# Fitting an antibody to an Ig-like domain

The surface this antibody Fv covers is mostly loops, with short stretches of strand, on an Ig-like domain-containing protein from Archelosauria.

Target sequence: MWMLPLWLWILFPGCVAVTGPRMVTGPEGGSVSVTCSYNWGYEMNGKFWCRKRSSVRCSDGFIIRTSGSEAKVQKGRFSIQDNHSLRVFTATMKNLTETDAGTYHCGVVINSWSDPRHAVEVIVSPAPRTATSTSCSWSA

Starting design: VH: QVQLVESGGGLVKPGGSLRLSCVSSGFIVSKSLMSWVRQAPGGGLEWVANIYGDDSPDYYVDSVKGRFTSSRDNTKNSLFLQLNSLRAEDTGIYYCTRVHQGDINWGQGTLVTVSS VL: DVVLTQSPLSLPVILGQPASISCRSSQSLINNFGQNDLNWFQQRPGQSPRRLIYKASNRDSGVPERFSGSGSGTDFTLEISRVEAEDVGIYYCMQTVGVLPTFGQGTKVEIK

This is the structural model for those sequences.
């Protein structure tokens, strides 16, 4: 008997604890913010942002995480902040480079070994034209 | 096993004060969303407060803001609700609740009666 | 605030017969997961509330199969397929969209 794919289990309504955008885009040199939602009852858990290695693992641990409070955590060009009343948390990546493009996880830290998470694709677009450019024409 | 035991209810005149206690076991209070829920004599249920602890502000229903305050003693795994300036409409059974990862647990409740 | 309105408020039932309770919300309860943040609770005489249904249609652990929830958005229903004597009590819907949950007024279920 074949086991069901792991992603089918994630789609089962009673098991999903974190969701967010499938994809976000930010310009090179600029920033991107990702807002992920969690279910009622996860307010006091830490929230994390990491680079994906697999559906259940981070590349090199958490890039950044909250303690379970709403205090904004800042670590270099990364920040993360929880909002208990809206049950969302926002991770921000600043000074984007093309190497920042890829798949990331937003998720909830549980003291068990399995942390609920949602995969987010980060796309880095070319830098916008500078303010010193006087060109206003756009090709259609 | 998860248990929550409320105490401190009683009869008090309008304008008076009471302090409710919730002694918990089977979980860590500081790692759970703790709440107070009250039930009026007619049966109506009202979520009174969410108690986060730490740096996060607690949230109170508008009808009790400025009159009720919460605290906790994490060393005794306990939650408290200070009820001040009590009114007749505050009469009811007060439940301590724990919300954790989709589960909800209720205490047995403690009766508060505000009457002249 | 999200207002939940239950109907009926008093429901006399006959043992072995179906019973149905309605809950209407002043706004949509669909969350960012596409799920409905609507719960049903039962309170038997002299007891604390007990959750029966979460996310509109999922039975909580240990809840008999005769209880079922349905509905989406603003209109929800709790059904008891065959009422038993132990089902006497007050039933509440509760939403978890806002920072503080709110309850319907309650429906008192009594045996005729």
């Amino acid at each position: 008997m074949w086991m069901l794919p792991l992603w089918l289990w994630i789609l089962f309504p009673g098991c999903v604890a974190v969701t967010g955008p499938r994809m976000v885009t930010g310009p090179e040199g600029g920033s991107v913010s990702v807002t992920c939602s969690y279910n009622w009852g996860y307010e006091m858990n830490g929230k994390f942002w990491c680079r994906k290695r697999s559906s259940v693992r981070c590349s090199d641990g958490f890039i950044i995480r909250t303690s379970g409070s709403e205090a904004k955590v800042q670590k270099g060009r990364f920040s993360i902040q929880d909002n208990h009343s809206l049950r969302v948390f926002t991770a921000t990546m600043k000074n984007l480079t093309e190497t920042d493009a890829g798949t990331y996880h937003c998720g909830v830290v549980i003291n068990s070994w399995s942390d609920p998470r949602h995969a987010v694709e980060v796309i880095v677009s070319p830098a916008p034209r500078t303010a010193t450019s006087t060109s206003c024409s756009w090709s259609a | 096993q998860v248990q929550l035991v409320e105490s401190g209810g009683g009869l008090v005149k309008p304008g008076g004060s009471l302090r409710l206690s919730c002694v918990s076991s089977g979980f860590i209070v500081s790692k759970s969303l703790m709440s107070w829920v009250r039930q009026a004599p007619g049966g109506g249920l009202e979520w009174v407060a969410n108690i986060y602890g730490d740096d996060s502000p607690d949230y109170y229903v508008d009808s009790v803001k400025g009159r009720f305050t919460s605290s906790r003693d994490n060393t005794k795994n306990s939650l408290f609700l200070q009820l001040n300036s009590l009114r007749a409409e505050d009469t009811g059974i007060y439940y301590c609740t724990r919300v954790h990862q989709g589960d909800i647990n209720w205490g047995q409740g403690t009766l508060v009666t505000v009457s002249s | 605030d999200v207002v939940l309105t239950q109907s009926p408020l008093s429901l006399p039932v006959i043992l072995g017969q179906p019973a149905s309770i309605s809950c209407r919300s002043s706004q949509s309860l669909i969350n960012n997961f596409g799920q409905n943040d609507l719960n049903w609770f039962q309170q038997r005489p002299g007891q604390s509330p007990r959750r029966l249904i979460y996310k509109a249609s999922n039975r909580d652990s240990g809840v008999p199969e005769r209880f079922s929830g349905s509905g989406s958005g603003t209109d929800f229903t709790l059904e008891i397929s065959r009422v038993e004597a132990e089902d006497v009590g007050i039933y509440y819907c509760m939403q978890t969209v806002g920072v503080l949950p709110t309850f319907g007024q309650g429906t008192k279920v009594e045996i005729k």

All structures and binding outcomes here are computed, not measured. Numbering is sequential along each chain. Binder residues are marked heavy or light; all others belong to the target.

## Variant 1

Does light P101I bind more tightly than the starting design?

Prediction: No; binding is weaker. Isoleucine packs against target W40 as proline does, but light V97 and G98 lose their backbone hydrogen bonds to target R87. Proline's ring probably holds CDR-L3 in shape.

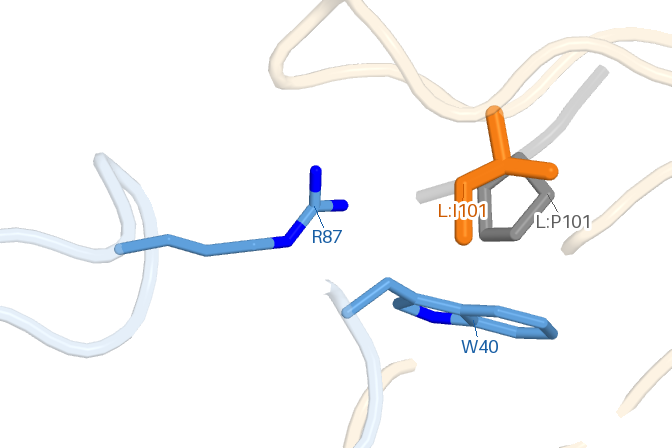
Light P101I near target W40 and R87, with the old side chain gray, the new one orange and target residues blue. Each close-up shows one of several predicted models, with close polar atoms joined by dashes; the text counts only contacts that most of the models share.

## Variant 2

Is light D37P harmful or helpful?

Prediction: Neither, apparently. This CDR-L1 aspartate only grazes target N39, and proline makes no lasting contact. Light K55 loses its hydrogen bond to N39 and light M94 its packing against W40, at no evident cost.

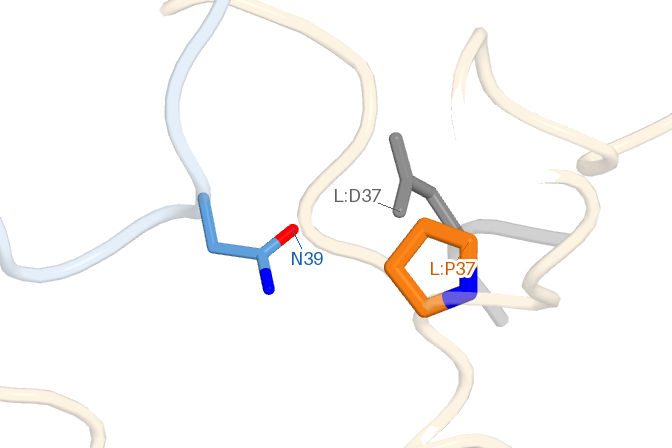
Light D37P near target N39.

## Variant 3

Which binds more strongly, heavy Q101D or the best design so far?

Prediction: They look equivalent. In CDR-H3, aspartate keeps target I110, gives up Y42 and hydrogen-bonds to N45, while heavy G102 takes over the backbone bond to G41. Light-chain contacts shift too, and the exchanges seem to cancel.

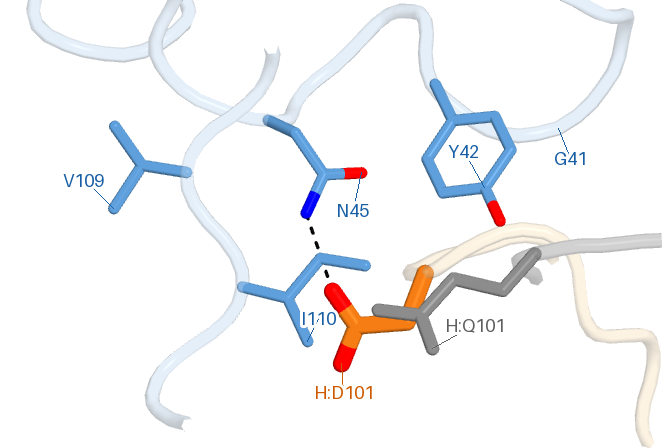
Heavy Q101D with target G41, Y42, N45 and I110.

## Variant 4

Does heavy V99M tighten binding?

Prediction: No, it weakens it. Valine in CDR-H3 rests against target W40, and methionine touches G41 as well. The longer side chain may crowd the space despite the added contact.

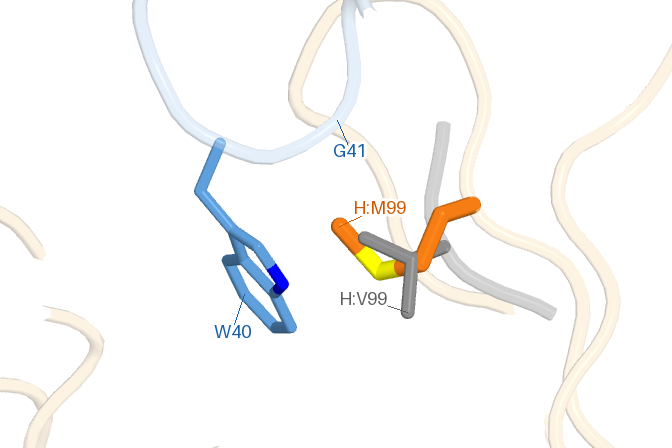
Heavy V99M beside target W40 and G41.

## Variant 5

Does heavy Y52I help or harm?

Prediction: It appears harmful. The CDR-H2 tyrosine lies against target E43, M44 and H84, whereas isoleucine reaches only M44. A broad ring seems necessary to span this patch.

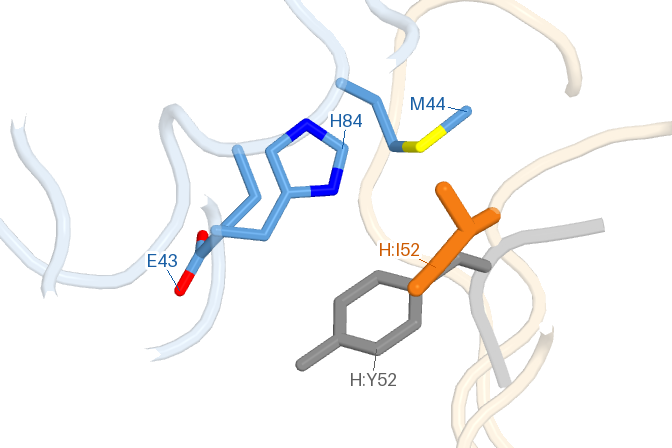
Heavy Y52I with target E43, M44 and H84.

## Variant 6

How does heavy V99Y rank against the best design so far?

Prediction: The variant binds far more weakly. With tyrosine replacing the valine against target W40, no reliable bound arrangement emerges. The ring is plausibly too bulky.

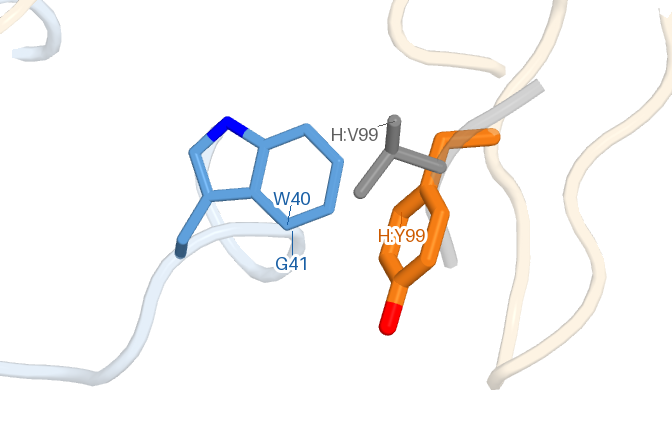
Heavy V99Y near target W40 and G41.

## Variant 7

Does light Q35E bind more tightly?

Prediction: No, binding is essentially unchanged. This CDR-L1 position trades a hydrogen bond to the backbone of target P13 for one to N39, apparently an even swap.

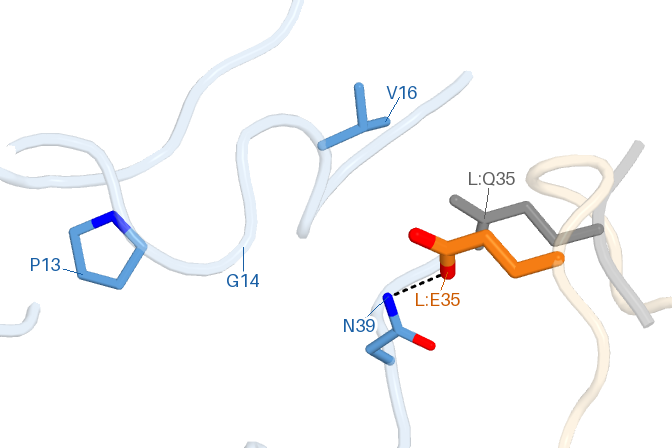
Light Q35E with target P13 and N39.

## Variant 8

Is light N32Q helpful or harmful?

Prediction: Neither, it seems. The longer amide in CDR-L1 keeps the hydrogen bond to target S37 and adds packing against T19 and S37. Around W40, heavy I104 gains contact as light M94 loses it, with no net benefit.

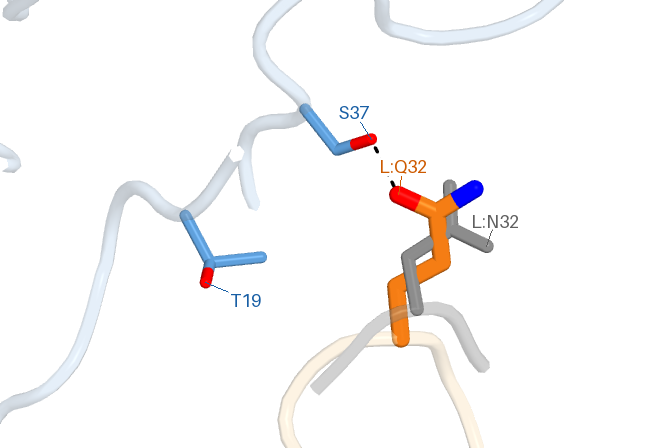
Light N32Q beside target T19 and S37.

## Variant 9

Which binds more strongly, heavy L33F or the best design so far?

Prediction: The variant appears stronger. Leucine in CDR-H1 only skims target W40, E43 and M44, while phenylalanine packs against W40 and E43, probably filling a gap. Heavy I104 also meets W40, though heavy Q101 leaves I110. The substitution is carried forward.

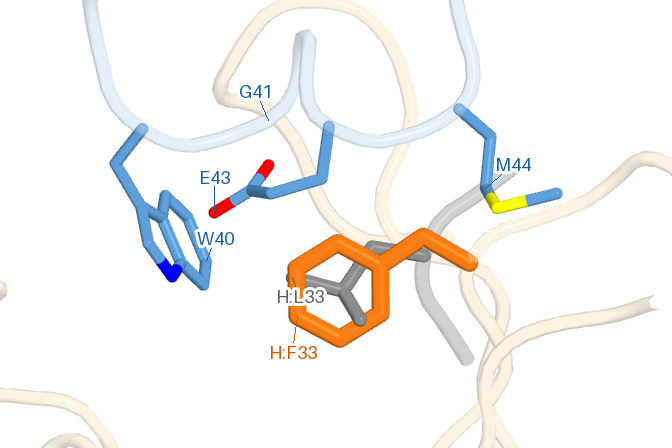
Heavy L33F with target W40, G41, E43 and M44.

## Variant 10

Does heavy V99L improve binding?

Prediction: No; binding is much weaker. Leucine is just one carbon larger than the valine against target W40, yet no dependable pose is found. Methionine, tyrosine and leucine all fare worse, suggesting a tight space that flexible methionine tolerates least badly.

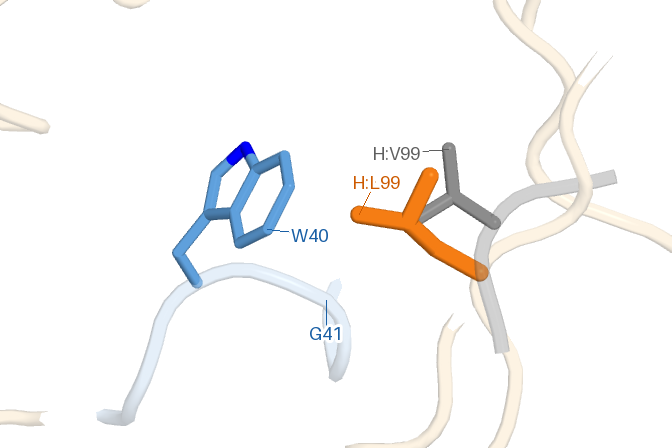
Heavy V99L near target W40 and G41.

## Variant 11

Is light T96S harmful or helpful?

Prediction: Harmful, apparently. Serine in CDR-L3 retains both the packing against target W40 and the backbone bond to R87, so the contacts leave the decline unexplained. Threonine's methyl group may give a snugger fit.

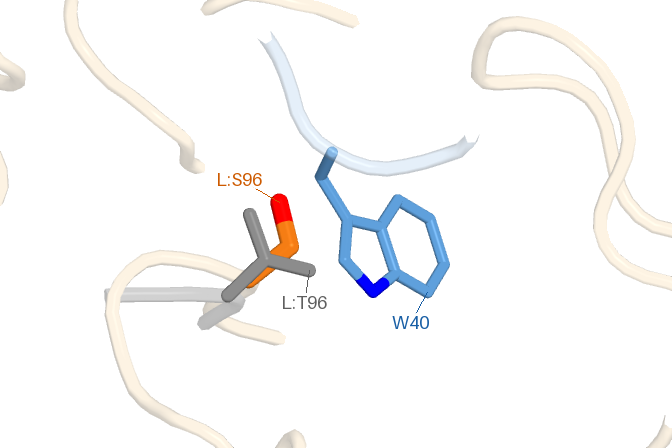
Light T96S beside target W40.

## Variant 12

How does heavy S32A compare with the best design so far?

Prediction: They look equivalent. Serine and alanine both just brush target M44 from CDR-H1, so the hydroxyl seems dispensable.

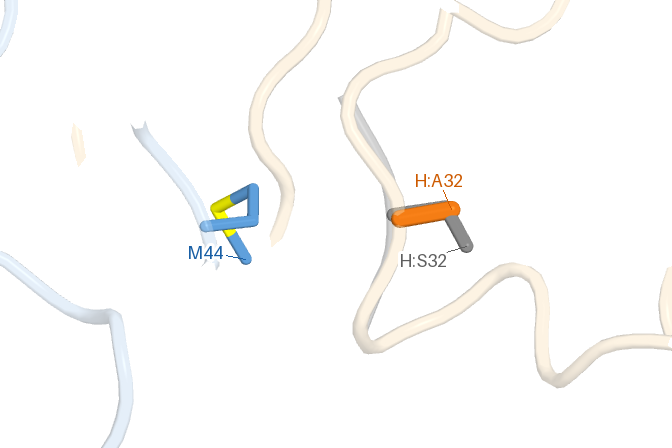
Heavy S32A near target M44.

## Variant 13

Does heavy S32L bind more tightly?

Prediction: No, it binds more weakly. Leucine still only grazes target M44, although heavy F33 now packs there. The contacts do not explain the drop; the loop may prefer a small residue.

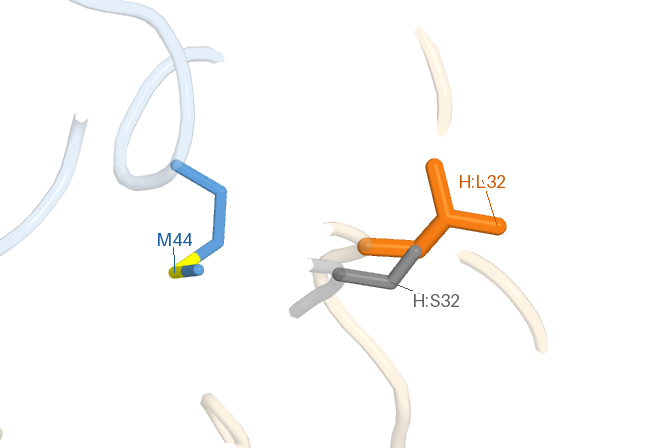
Heavy S32L near target M44.

## Variant 14

Does heavy P57N harm or help?

Prediction: It appears helpful. Proline in CDR-H2 hardly meets target E70, whereas asparagine hydrogen-bonds to it through both backbone and side chain. The likely advantage is having donors, which proline lacks. Heavy S56 gains packing against E70 and heavy F33 against M44, while light N32 loses its bond to S37. The substitution is kept.

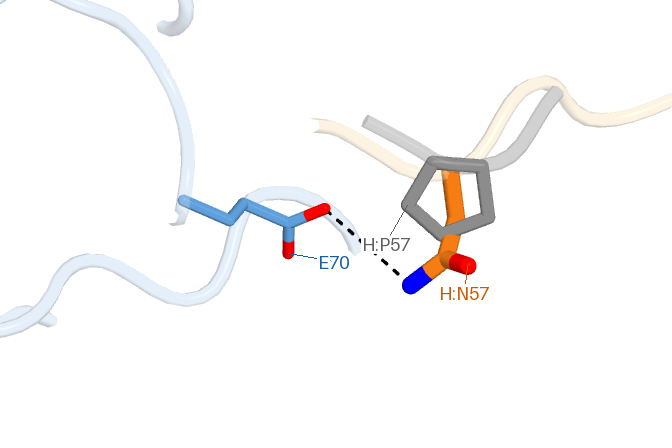
Heavy P57N beside target E70.

## Variant 15

Which binds more strongly, light F33L or the best design so far?

Prediction: The variant looks stronger. Leucine in CDR-L1 keeps phenylalanine's contacts with target A17 to T19 and S37 to N39, and adds V16. Light Q35 bonds to the V16 backbone, and light N32 packs against S37. The smaller side chain may let the loop settle closer. It too is carried forward.

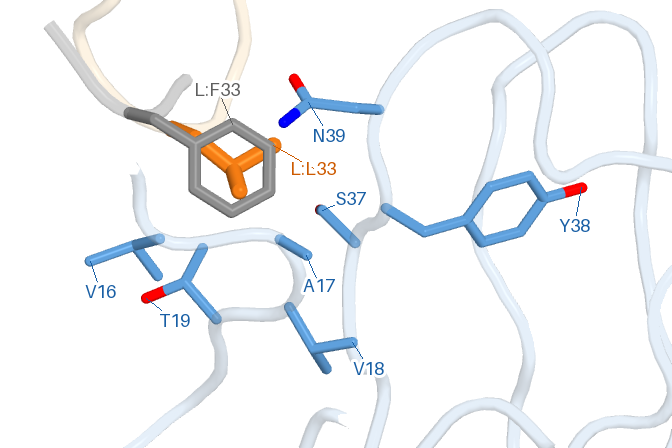
Light F33L among target V16 to T19 and S37 to N39.

## Variant 16

Does light P101E tighten binding?

Prediction: No; binding is far weaker. Glutamate packs against target W40 and adds a hydrogen bond to it, but heavy F33 loses W40 and G41, and heavy Y52 loses M44. Beyond removing proline's rigidity, it probably buries a charge in nonpolar surroundings.

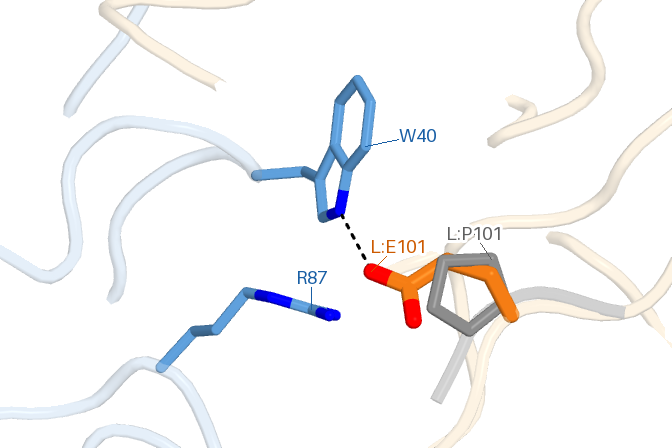
Light P101E with target W40 and R87.

## Variant 17

Is heavy Y52D harmful or helpful?

Prediction: Very harmful, apparently. Aspartate hydrogen-bonds to target H84 but forfeits the ring's packing and puts negative charge near E70. Repulsion may explain why heavy S56 and N57 lose bonds to E70. Heavy Y59 also leaves S85.

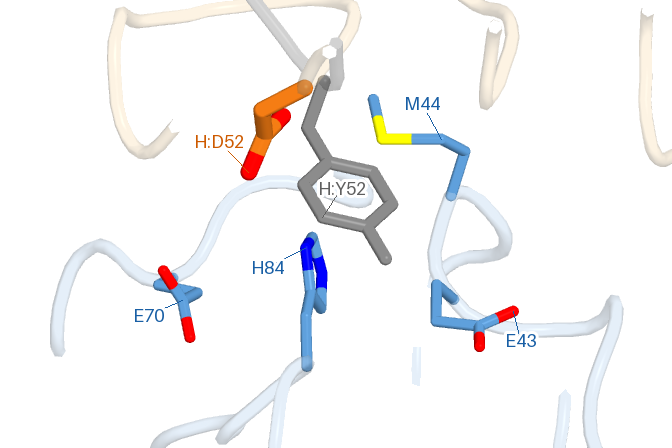
Heavy Y52D with target E43, M44, E70 and H84.

## What this target wants

The best design combines heavy L33F/P57N with light F33L. It is predicted to bind far better than the start, with a confidently modelled interface.

Final design: VH: QVQLVESGGGLVKPGGSLRLSCVSSGFIVSKSFMSWVRQAPGGGLEWVANIYGDDSNDYYVDSVKGRFTSSRDNTKNSLFLQLNSLRAEDTGIYYCTRVHQGDINWGQGTLVTVSS VL: DVVLTQSPLSLPVILGQPASISCRSSQSLINNLGQNDLNWFQQRPGQSPRRLIYKASNRDSGVPERFSGSGSGTDFTLEISRVEAEDVGIYYCMQTVGVLPTFGQGTKVEIK

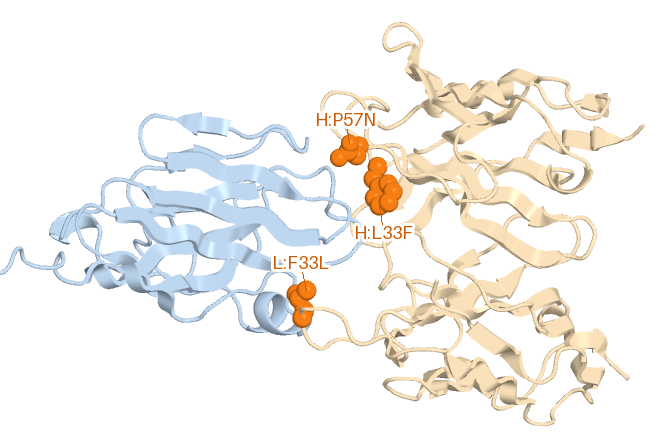
The final complex, with the target pale blue, the binder pale orange and side chains that differ from the start as orange spheres.

The predictions favor a close, largely nonpolar enclosure around target W40: phenylalanine at heavy 33, compact valine at heavy 99, threonine at light 96 and proline at light 101. Heavy W47, heavy I104 and light M94 complete it, while the CDR-L3 backbone holds target R87.

Elsewhere they favor tyrosine at heavy 52 across target E43, M44 and H84, a hydrogen-bond donor such as asparagine at heavy 57 facing E70, and leucine at light 33 between the V16 and S37 stretches. Heavy 101 and light 32, 35 and 37 each tolerate the substitution tried.

The predictions argue against enlarging heavy 99 or heavy 32, trimming light 96, replacing light P101 or the ring of heavy Y52, and placing acidic side chains against target W40 or near E70. An added contact does little good when the surrounding fit suffers.